# Reviewing a minibinder for ATP synthase subunit delta

Target, ATP synthase subunit delta from Metamycoplasma (possibly a single domain): MYNINDLIYNWSFALFDLANDEGILKELTADVVKVIKVLKRNKRYLEILNSYNVDLDVKFQKIDEAFSGNNIHLINFIKLAAKAAVAKFLIQILVRFVEISNQKLNVKYGTIFTTIALDEVKVKEFESKISKKLNAKVILKNEIDPSLIAGIKIKIDDYVVENSISGYLNELKKSVIKK

Starting binder, 72 residues: MSLSDLRQNKRIIRALLSYLFPSPPGADLGDNLSPEERARAEAILAQVRRDMREAFGESEAELREAYFDALR

This is the structural model for those sequences.
């Protein structure tokens, strides 16, 4: 019996492997993120791509029309997904590709929760310090959480910290001193 | 090669991605859809084209937000 999670991983990894071999991983990931956004707004498009009532050559032409401007490998990937009748999983496949790509590129997206909005300078300071702590490129979005009792909460994957802003920055500084 | 192999074998999928899939020019949705189904499908297809064009015109800040949104 086939596991849907294995299907999603195998398709996403195949795209990753191609993108990595061709040296276009970063650029292709940006294209994929845009496609995810469009598909999430237009989920019924995937029903058209998965429909047996639409000939495959028509599907290919409509894919070319919709996604012209994207990298040709992404366009071919979408066509292959339609041909294999897995277009209904395309959003999940592409999201998993972005996750795999971020792991390879050592990029981590996270949230810094505060009671008062941080300016961009402070956000970049947190990104820099946490990047050194985690040995990764950390990109943060500030969100306001009025329920916080004090300071900040930072969440990046399983890495979670609650502390005062000044105390947390000092703790990050200590952990990356030397070398 | 079975459909199961294509759907789940990453090495087969990867190999097939090395080929281009050309499309014929000027294809329409054909006669397998009712006129109402065809009209709805054409509207969806047109909306995706517009949304994709908009996405390519978006700023770097909007792309950054799309990364966060994709991972949610």
């Amino acid at each position: 019996m086939y596991n849907i999670n294995d299907l999603i991983y195998n398709w996403s990894f195949a795209l990753f492997d191609l993108a990595n071999d061709e040296g276009i991983l970063k650029e292709l990931t940006a294209d994929v993120v845009k496609v995810i956004k469009v598909l999430k707004r237009n989920k019924r498009y995937l029903e058209i791509l998965n429909s047996y009532n639409v000939d495959l050559d028509v599907k290919f032409q409509k894919i070319d029309e919709a996604f012209s401007g994207n990298n040709i490998h992404l366009i071919n990937f979408i066509k292959l997904a339609a041909k294999a009748a897995v277009a209904k999983f395309l959003i999940q496949i592409l999201v998993r590709f972005v996750e795999i790509s971020n792991q390879k590129l050592n990029v981590k997206y996270g949230t810094i929760f505060t009671t008062i909005a941080l300016d961009e300078v402070k956000v970049k300071e947190f990104e820099s310090k946490i990047s050194k702590k985690l040995n990764a490129k950390v990109i943060l979005k500030n969100e306001i959480d009025p329920s916080l009792i004090a300071g900040i909460k930072i969440k990046i994957d399983d890495y979670v910290v609650e502390n005062s802003i000044s105390g947390y920055l000092n703790e990050l500084k200590k952990s990356v001193i030397k070398k | 090669m079975s459909l199961s192999d294509l759907r789940q074998n990453k090495r087969i999928i990867r190999a097939l991605l090395s080929y281009l899939f050309p499309s014929p020019p000027g294809a329409d949705l054909g006669d397998n859809l009712s006129p109402e189904e065809r009209a709805r499908a054409e509207a969806i297809l047109a909306q995706v084209r517009r949304d994709m064009r908009e996405a390519f015109g978006e700023s770097e800040a909007e792309l950054r937000e799309a990364y966060f949104d994709a991972l949610r």

The site was broad and mostly helical. The binder's first two helices lay against target W11, A14, L18, L80 and A84, and a long loop crossed target F60 and K79. Helix 3 ran along target V38, Y45 and I48, while helix 4 reached from target V33 and K37 to the strands bearing Y109 and K141.

Every structure here was computed, and every gain, loss or tie is an estimate rather than a measurement. Each round was built on, and compared with, the best design so far.

## Round 1: R49E

In the computational screen, R49E was predicted to leave binding about unchanged. The helix 3 arginine had formed a salt bridge with target E65 and touched target A66. Glutamate put like charges together at no evident cost, suggesting that the bridge contributed little. The starting design was retained.

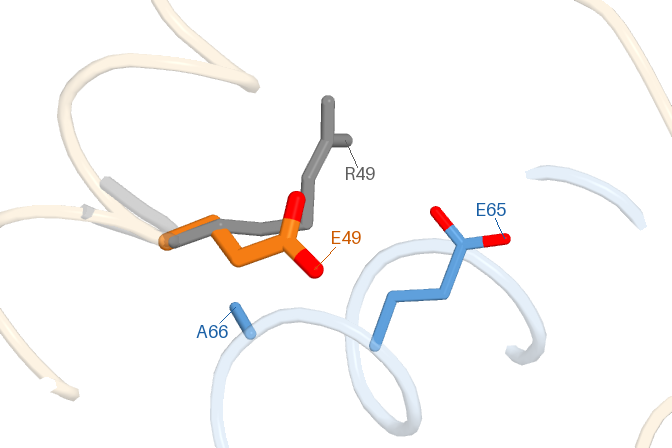
R49E beside target E65 and A66, with the old side chain gray, the new one orange and target residues blue. Throughout, dashed lines are the polar contacts of just the one model drawn; the text goes by what most predictions agree on, which may be fewer bonds.

## Round 2: M52Q

For M52Q, the binding outlook was likely negative. Methionine on helix 3 had nestled against target V35, V38 and F67, and glutamine kept only the latter two. Although similar in length, glutamine ends in a polar amide, which probably suited this hydrophobic patch poorly. M52 stayed.

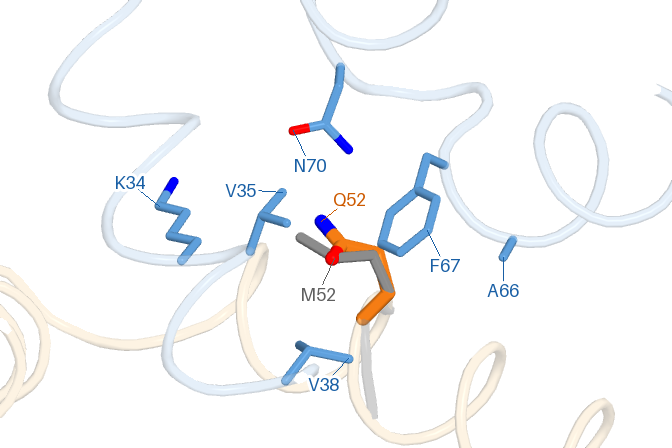
M52Q among target V35, V38, A66 and F67.

## Round 3: F21L

The binder was changed by F21L, with no net effect predicted on binding. In the long loop, leucine gave up phenylalanine's packing against target N76 but still touched target F60, K79 and L80. Backbone hydrogen bonds to target N76 and K79 survived. A smaller hydrophobic side chain seemed sufficient, but the change was not adopted.

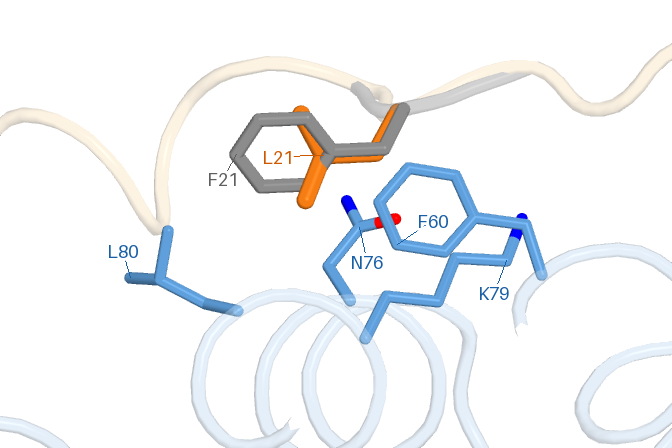
F21L with target F60, N76, K79 and L80.

## Round 4: S23N and L71I

With S23N and L71I, the binder was expected to bind far less tightly. The loop serine had touched target F60 and Q61 and hydrogen-bonded to target D64; asparagine bonded to target K79 instead. Binder F21 also lost its backbone bond to that lysine.

On helix 4, isoleucine kept leucine's contact with target Y109 but lost target V98, perhaps because it branches closer to the backbone. Either change could have caused the decline, and both were dropped.

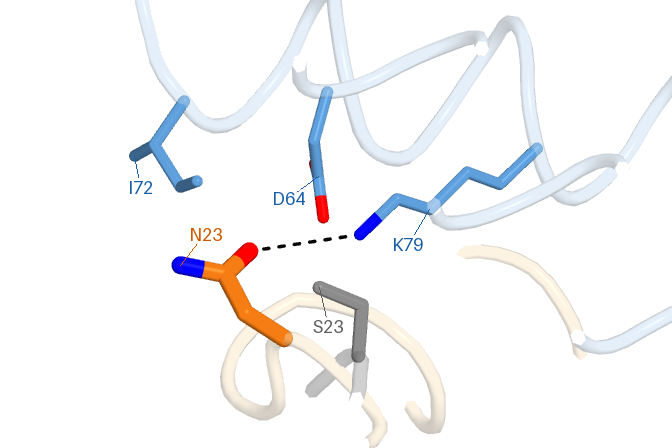
S23N near target D64, I72 and K79, with the old binder superimposed on the new pose.

## Round 5: A66D

The screen predicted that A66D would strengthen binding. Alanine on helix 4 had only grazed target V33 and K37. Aspartate rested against both and formed a salt bridge with K37, which already paired with binder E58. Binder A70 also gained contact with target V33.

A second acid beside this lysine, together with closer packing, plausibly explained the gain. This became the best design so far.

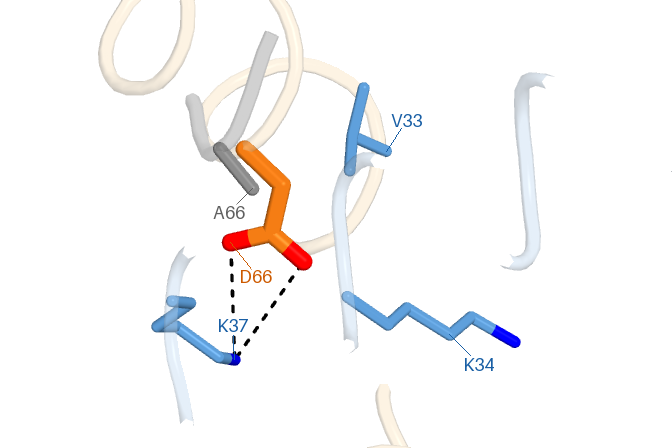
A66D beside target V33, K34 and K37.

## Round 6: N32Q and L63E

The binding outlook for N32Q with L63E was likely negative, by a wide margin. Lengthening the loop asparagine to glutamine left only a glancing contact with target N53. On helix 4, glutamate touched target K34 as leucine had, but formed no salt bridge, and binder M52 and A55 lost contact with that lysine.

Leucine may have better suited the hydrocarbon stem of target K34, though the two changes were not separated. Neither was kept.

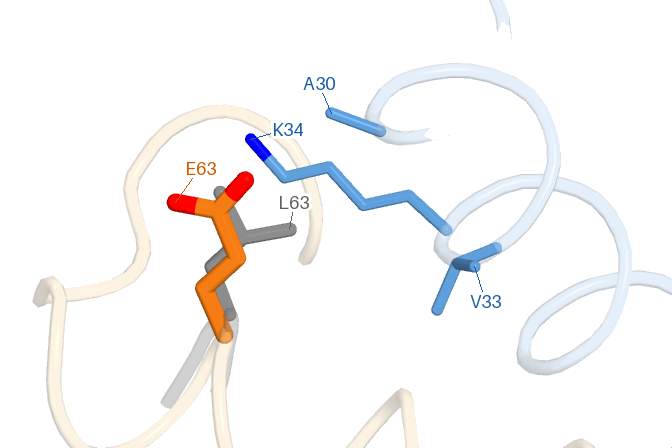
L63E near target A30, V33 and K34.

## Round 7: Y67R and F68R

Y67R and F68R were introduced together, and the predicted result was impaired binding. On helix 4, tyrosine had touched target T29, V33 and Y109 and hydrogen-bonded to the backbone of target A30. Phenylalanine had covered target Y109, I139, L140 and K141.

Neither arginine held a lasting contact. Flexible, charged side chains probably could not replace the rings on this largely hydrophobic surface, though each one's share of the loss was unknown. Both aromatics stayed.

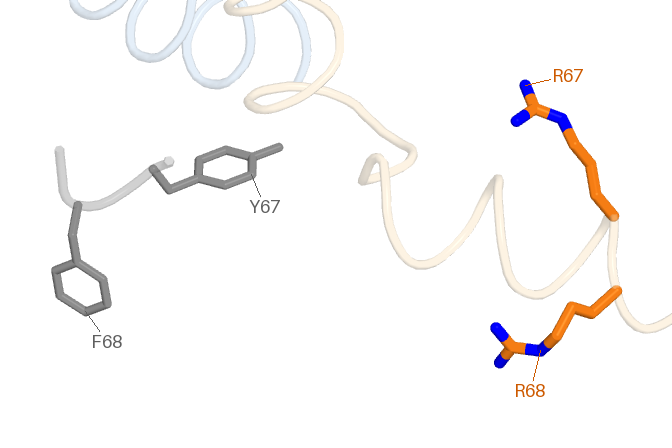
Y67R and F68R, with the old binder superimposed on the new pose and no target residue near enough to draw.

## Round 8: A27K and E58P

With A27K and E58P, much weaker binding was expected. The loop lysine traded alanine's packing against target Q61 for a salt bridge with target D57 and a backbone bond to target K62. Proline, between helices 3 and 4, removed glutamate's salt bridge with target K37 and may have constrained the connecting loop.

The new contacts evidently did not compensate, although neither change could be blamed alone. Both were discarded.

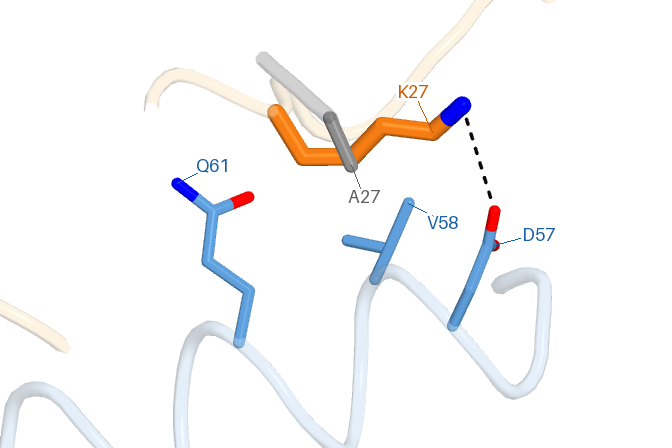
A27K with target D57, V58 and Q61.

## Round 9: Y19W and L33F

Y19W with L33F was predicted to leave binding much as it was. Both lay in the long loop. Tryptophan preserved tyrosine's backbone hydrogen bond to target N76, which needs no particular side chain. Phenylalanine settled against target N53 and V54, where leucine had only brushed N53. The extra contact brought no apparent benefit, and the pair was not kept.

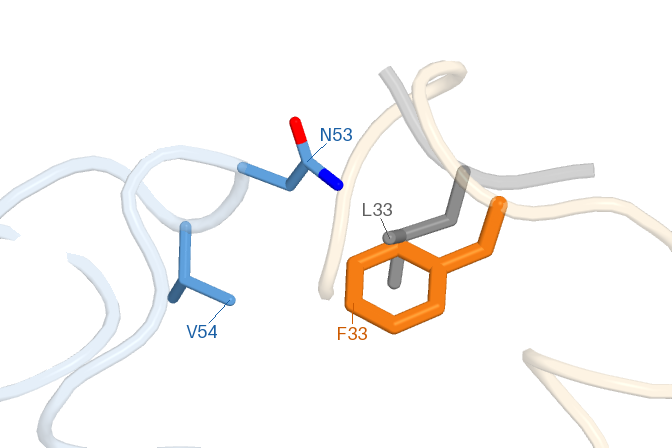
L33F beside target N53 and V54.

## Round 10: R49E

For R49E, now alongside binder D66, the binding outlook was likely neutral. Glutamate again replaced the salt bridge to target E65 with a like-charge pairing, this time also touching target A66. Two similar results suggested that charge mattered little here. R49 remained.

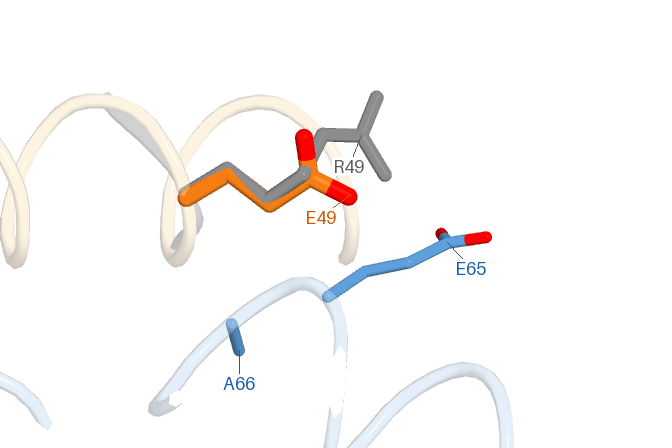
R49E next to target E65 and A66.

## Round 11: R40S and E58K

The binder received R40S and E58K, and a large impairment of binding was predicted. Serine on helix 3 removed a like-charge pairing with target R44 but hardly reached that residue. Lysine in the connecting loop turned the salt bridge with target K37 into a repulsion. Binder D66 and A70 lost target V33, and binder Y67 lost its hydrogen bond to target A30.

The charge reversal seemed the likelier cause, echoing round 8, but it was not tested alone. Neither change was retained.

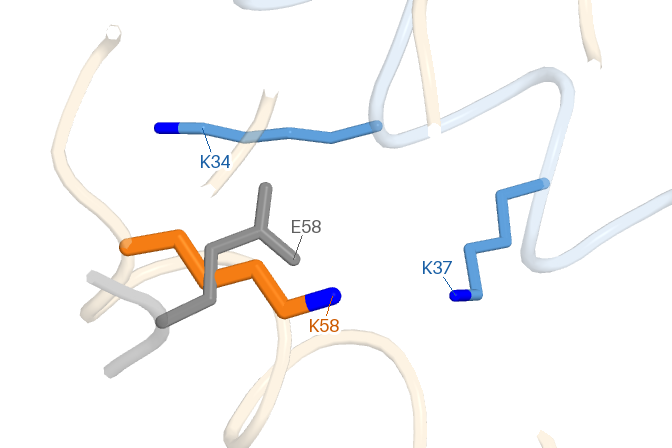
E58K near target K34 and K37.

## Round 12: L6I and E65D

With L6I and E65D, the binder was expected to bind about as tightly. Leucine on helix 1 had rested against target L80 and A84, whereas isoleucine only skimmed target W11 and A84. On helix 4, the shorter aspartate kept the salt bridge with target K141 but lost glutamate's packing there. Both trims appeared tolerable, though neither was adopted.

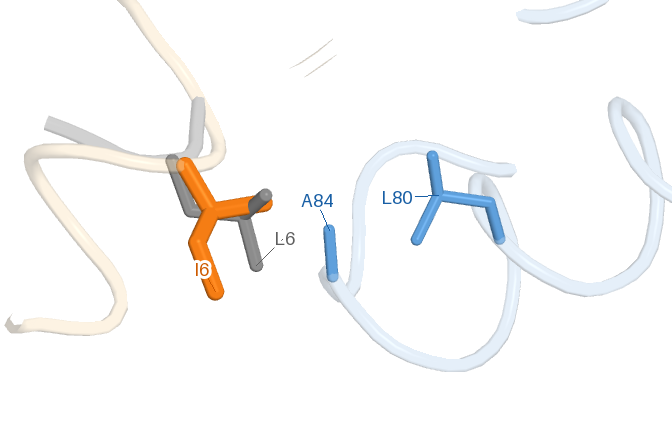
L6I near target L80 and A84.

## Round 13: F21L

Screened again on the design carrying D66, F21L was predicted to make little difference to binding. Leucine reproduced phenylalanine's contacts with target F60, N76, K79 and L80, including both backbone hydrogen bonds. The ring again seemed dispensable, and the best design so far stood.

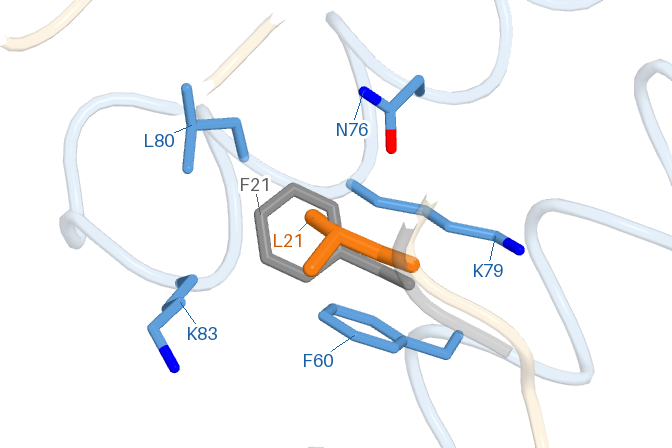
F21L among target F60, N76, K79, L80 and K83.

## Round 14: F21L and F56N

The binding outlook for F21L with F56N was likely positive. Leucine retained target F60, K79 and L80 and the backbone bond to target N76, while neighboring binder P22 gained contact with target F60. At the end of helix 3, phenylalanine had leaned on target G69 and N70; asparagine instead hydrogen-bonded to N70.

Since F21L alone had been neutral on the same design, the comparison pointed to F56N, at least in leucine's company. A small amide probably matched this polar target loop better than a ring. Both changes were carried forward.

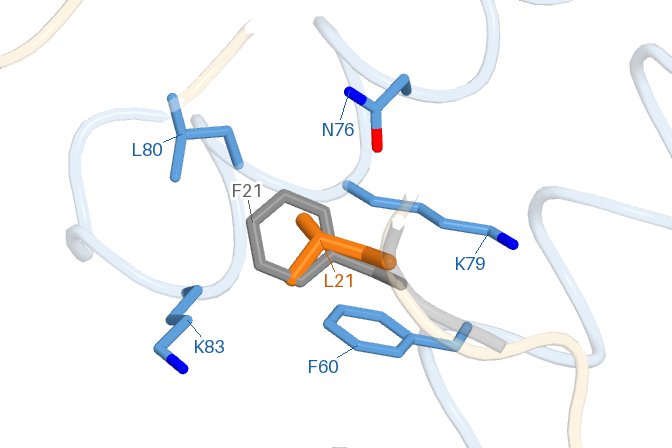
F21L with target F60, N76, K79, L80 and K83.

## Round 15: E65K

The binder was changed by E65K, and no net effect on binding was predicted. The helix 4 glutamate had touched target K141 and formed a salt bridge with it, while lysine found no stable partner. Together with the aspartate in round 12, this suggested a permissive position. E65 stayed in the binder.

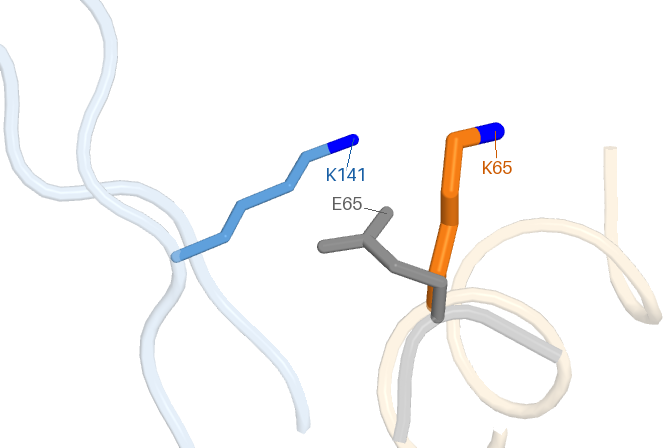
E65K near target K141.

## Round 16: L16D and L29Y

With L16D and L29Y, the binder was expected to bind less tightly. Aspartate on helix 2 still touched target L80, placing a charge against a hydrophobic side chain. In the loop, tyrosine lay against target V58 and K62, where leucine had made only faint contacts. Binder R7 lost hydrogen bonds to target Y2 and W11.

The misplaced charge was a plausible cause, but was not isolated. Both changes were dropped.

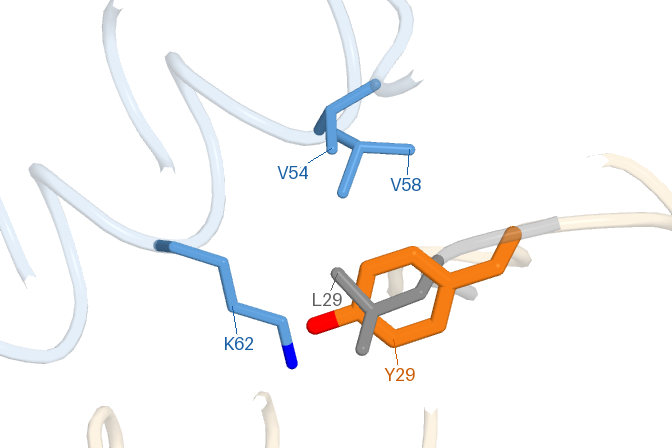
L29Y beside target V54, V58 and K62.

## Round 17: L21F and E58G

In the screen, L21F with E58G was predicted to weaken binding. Restoring phenylalanine recovered packing against target N76 and a backbone bond to target K79, while binder P22 lost its hold on target F60 and K79. Glycine removed the salt bridge to target K37 and made no lasting contact.

Phenylalanine and leucine had been interchangeable earlier, so E58G was the stronger suspect, through lost charge or a looser loop. Neither change was kept.

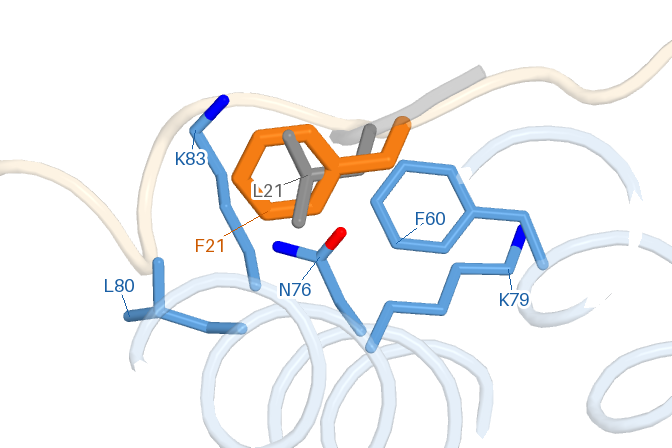
L21F among target F60, N76, K79, L80 and K83.

## The resulting design

The best design overall came from round 14 and carried F21L, F56N and A66D. Its predicted binding was far better than the start's, with a confidently modelled interface.

Final binder: MSLSDLRQNKRIIRALLSYLLPSPPGADLGDNLSPEERARAEAILAQVRRDMREANGESEAELREDYFDALR

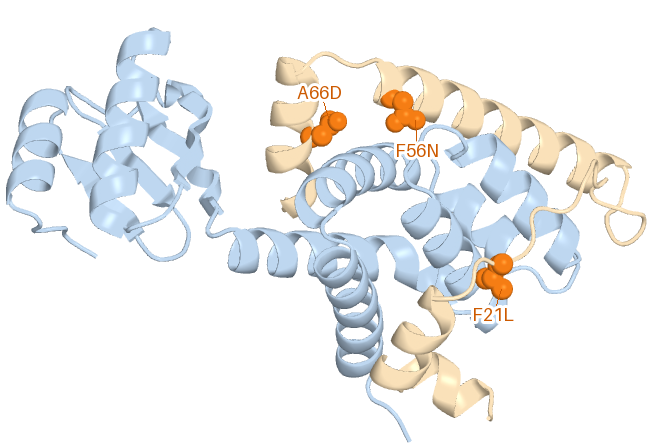
The final complex, with the target pale blue, the binder pale orange and side chains that differ from the start as orange spheres.

## What this target wants from a binder

The predictions favored acids around target K37, supplied by binder D66 and E58. Every design that replaced E58 fared worse, though each carried a second change. They also favored a small hydrogen-bonding residue at binder position 56, facing target N70.

Hydrophobic side chains appeared to carry much of the remaining interface: binder M52 against target V35, V38 and F67, leucine or phenylalanine at binder position 21 against target F60 and L80, and binder Y67 and F68 around target Y109. Paired changes gave more tentative support for keeping binder L16, S23, L63 and L71.

The predictions argued against putting polar or charged groups on those hydrophobic patches, or a positive charge beside target K37. Salt bridges were not equally valuable, since binder positions 49 and 65 each tolerated a charge reversal, and added loop bulk at binder positions 19 and 33 brought no predicted gain.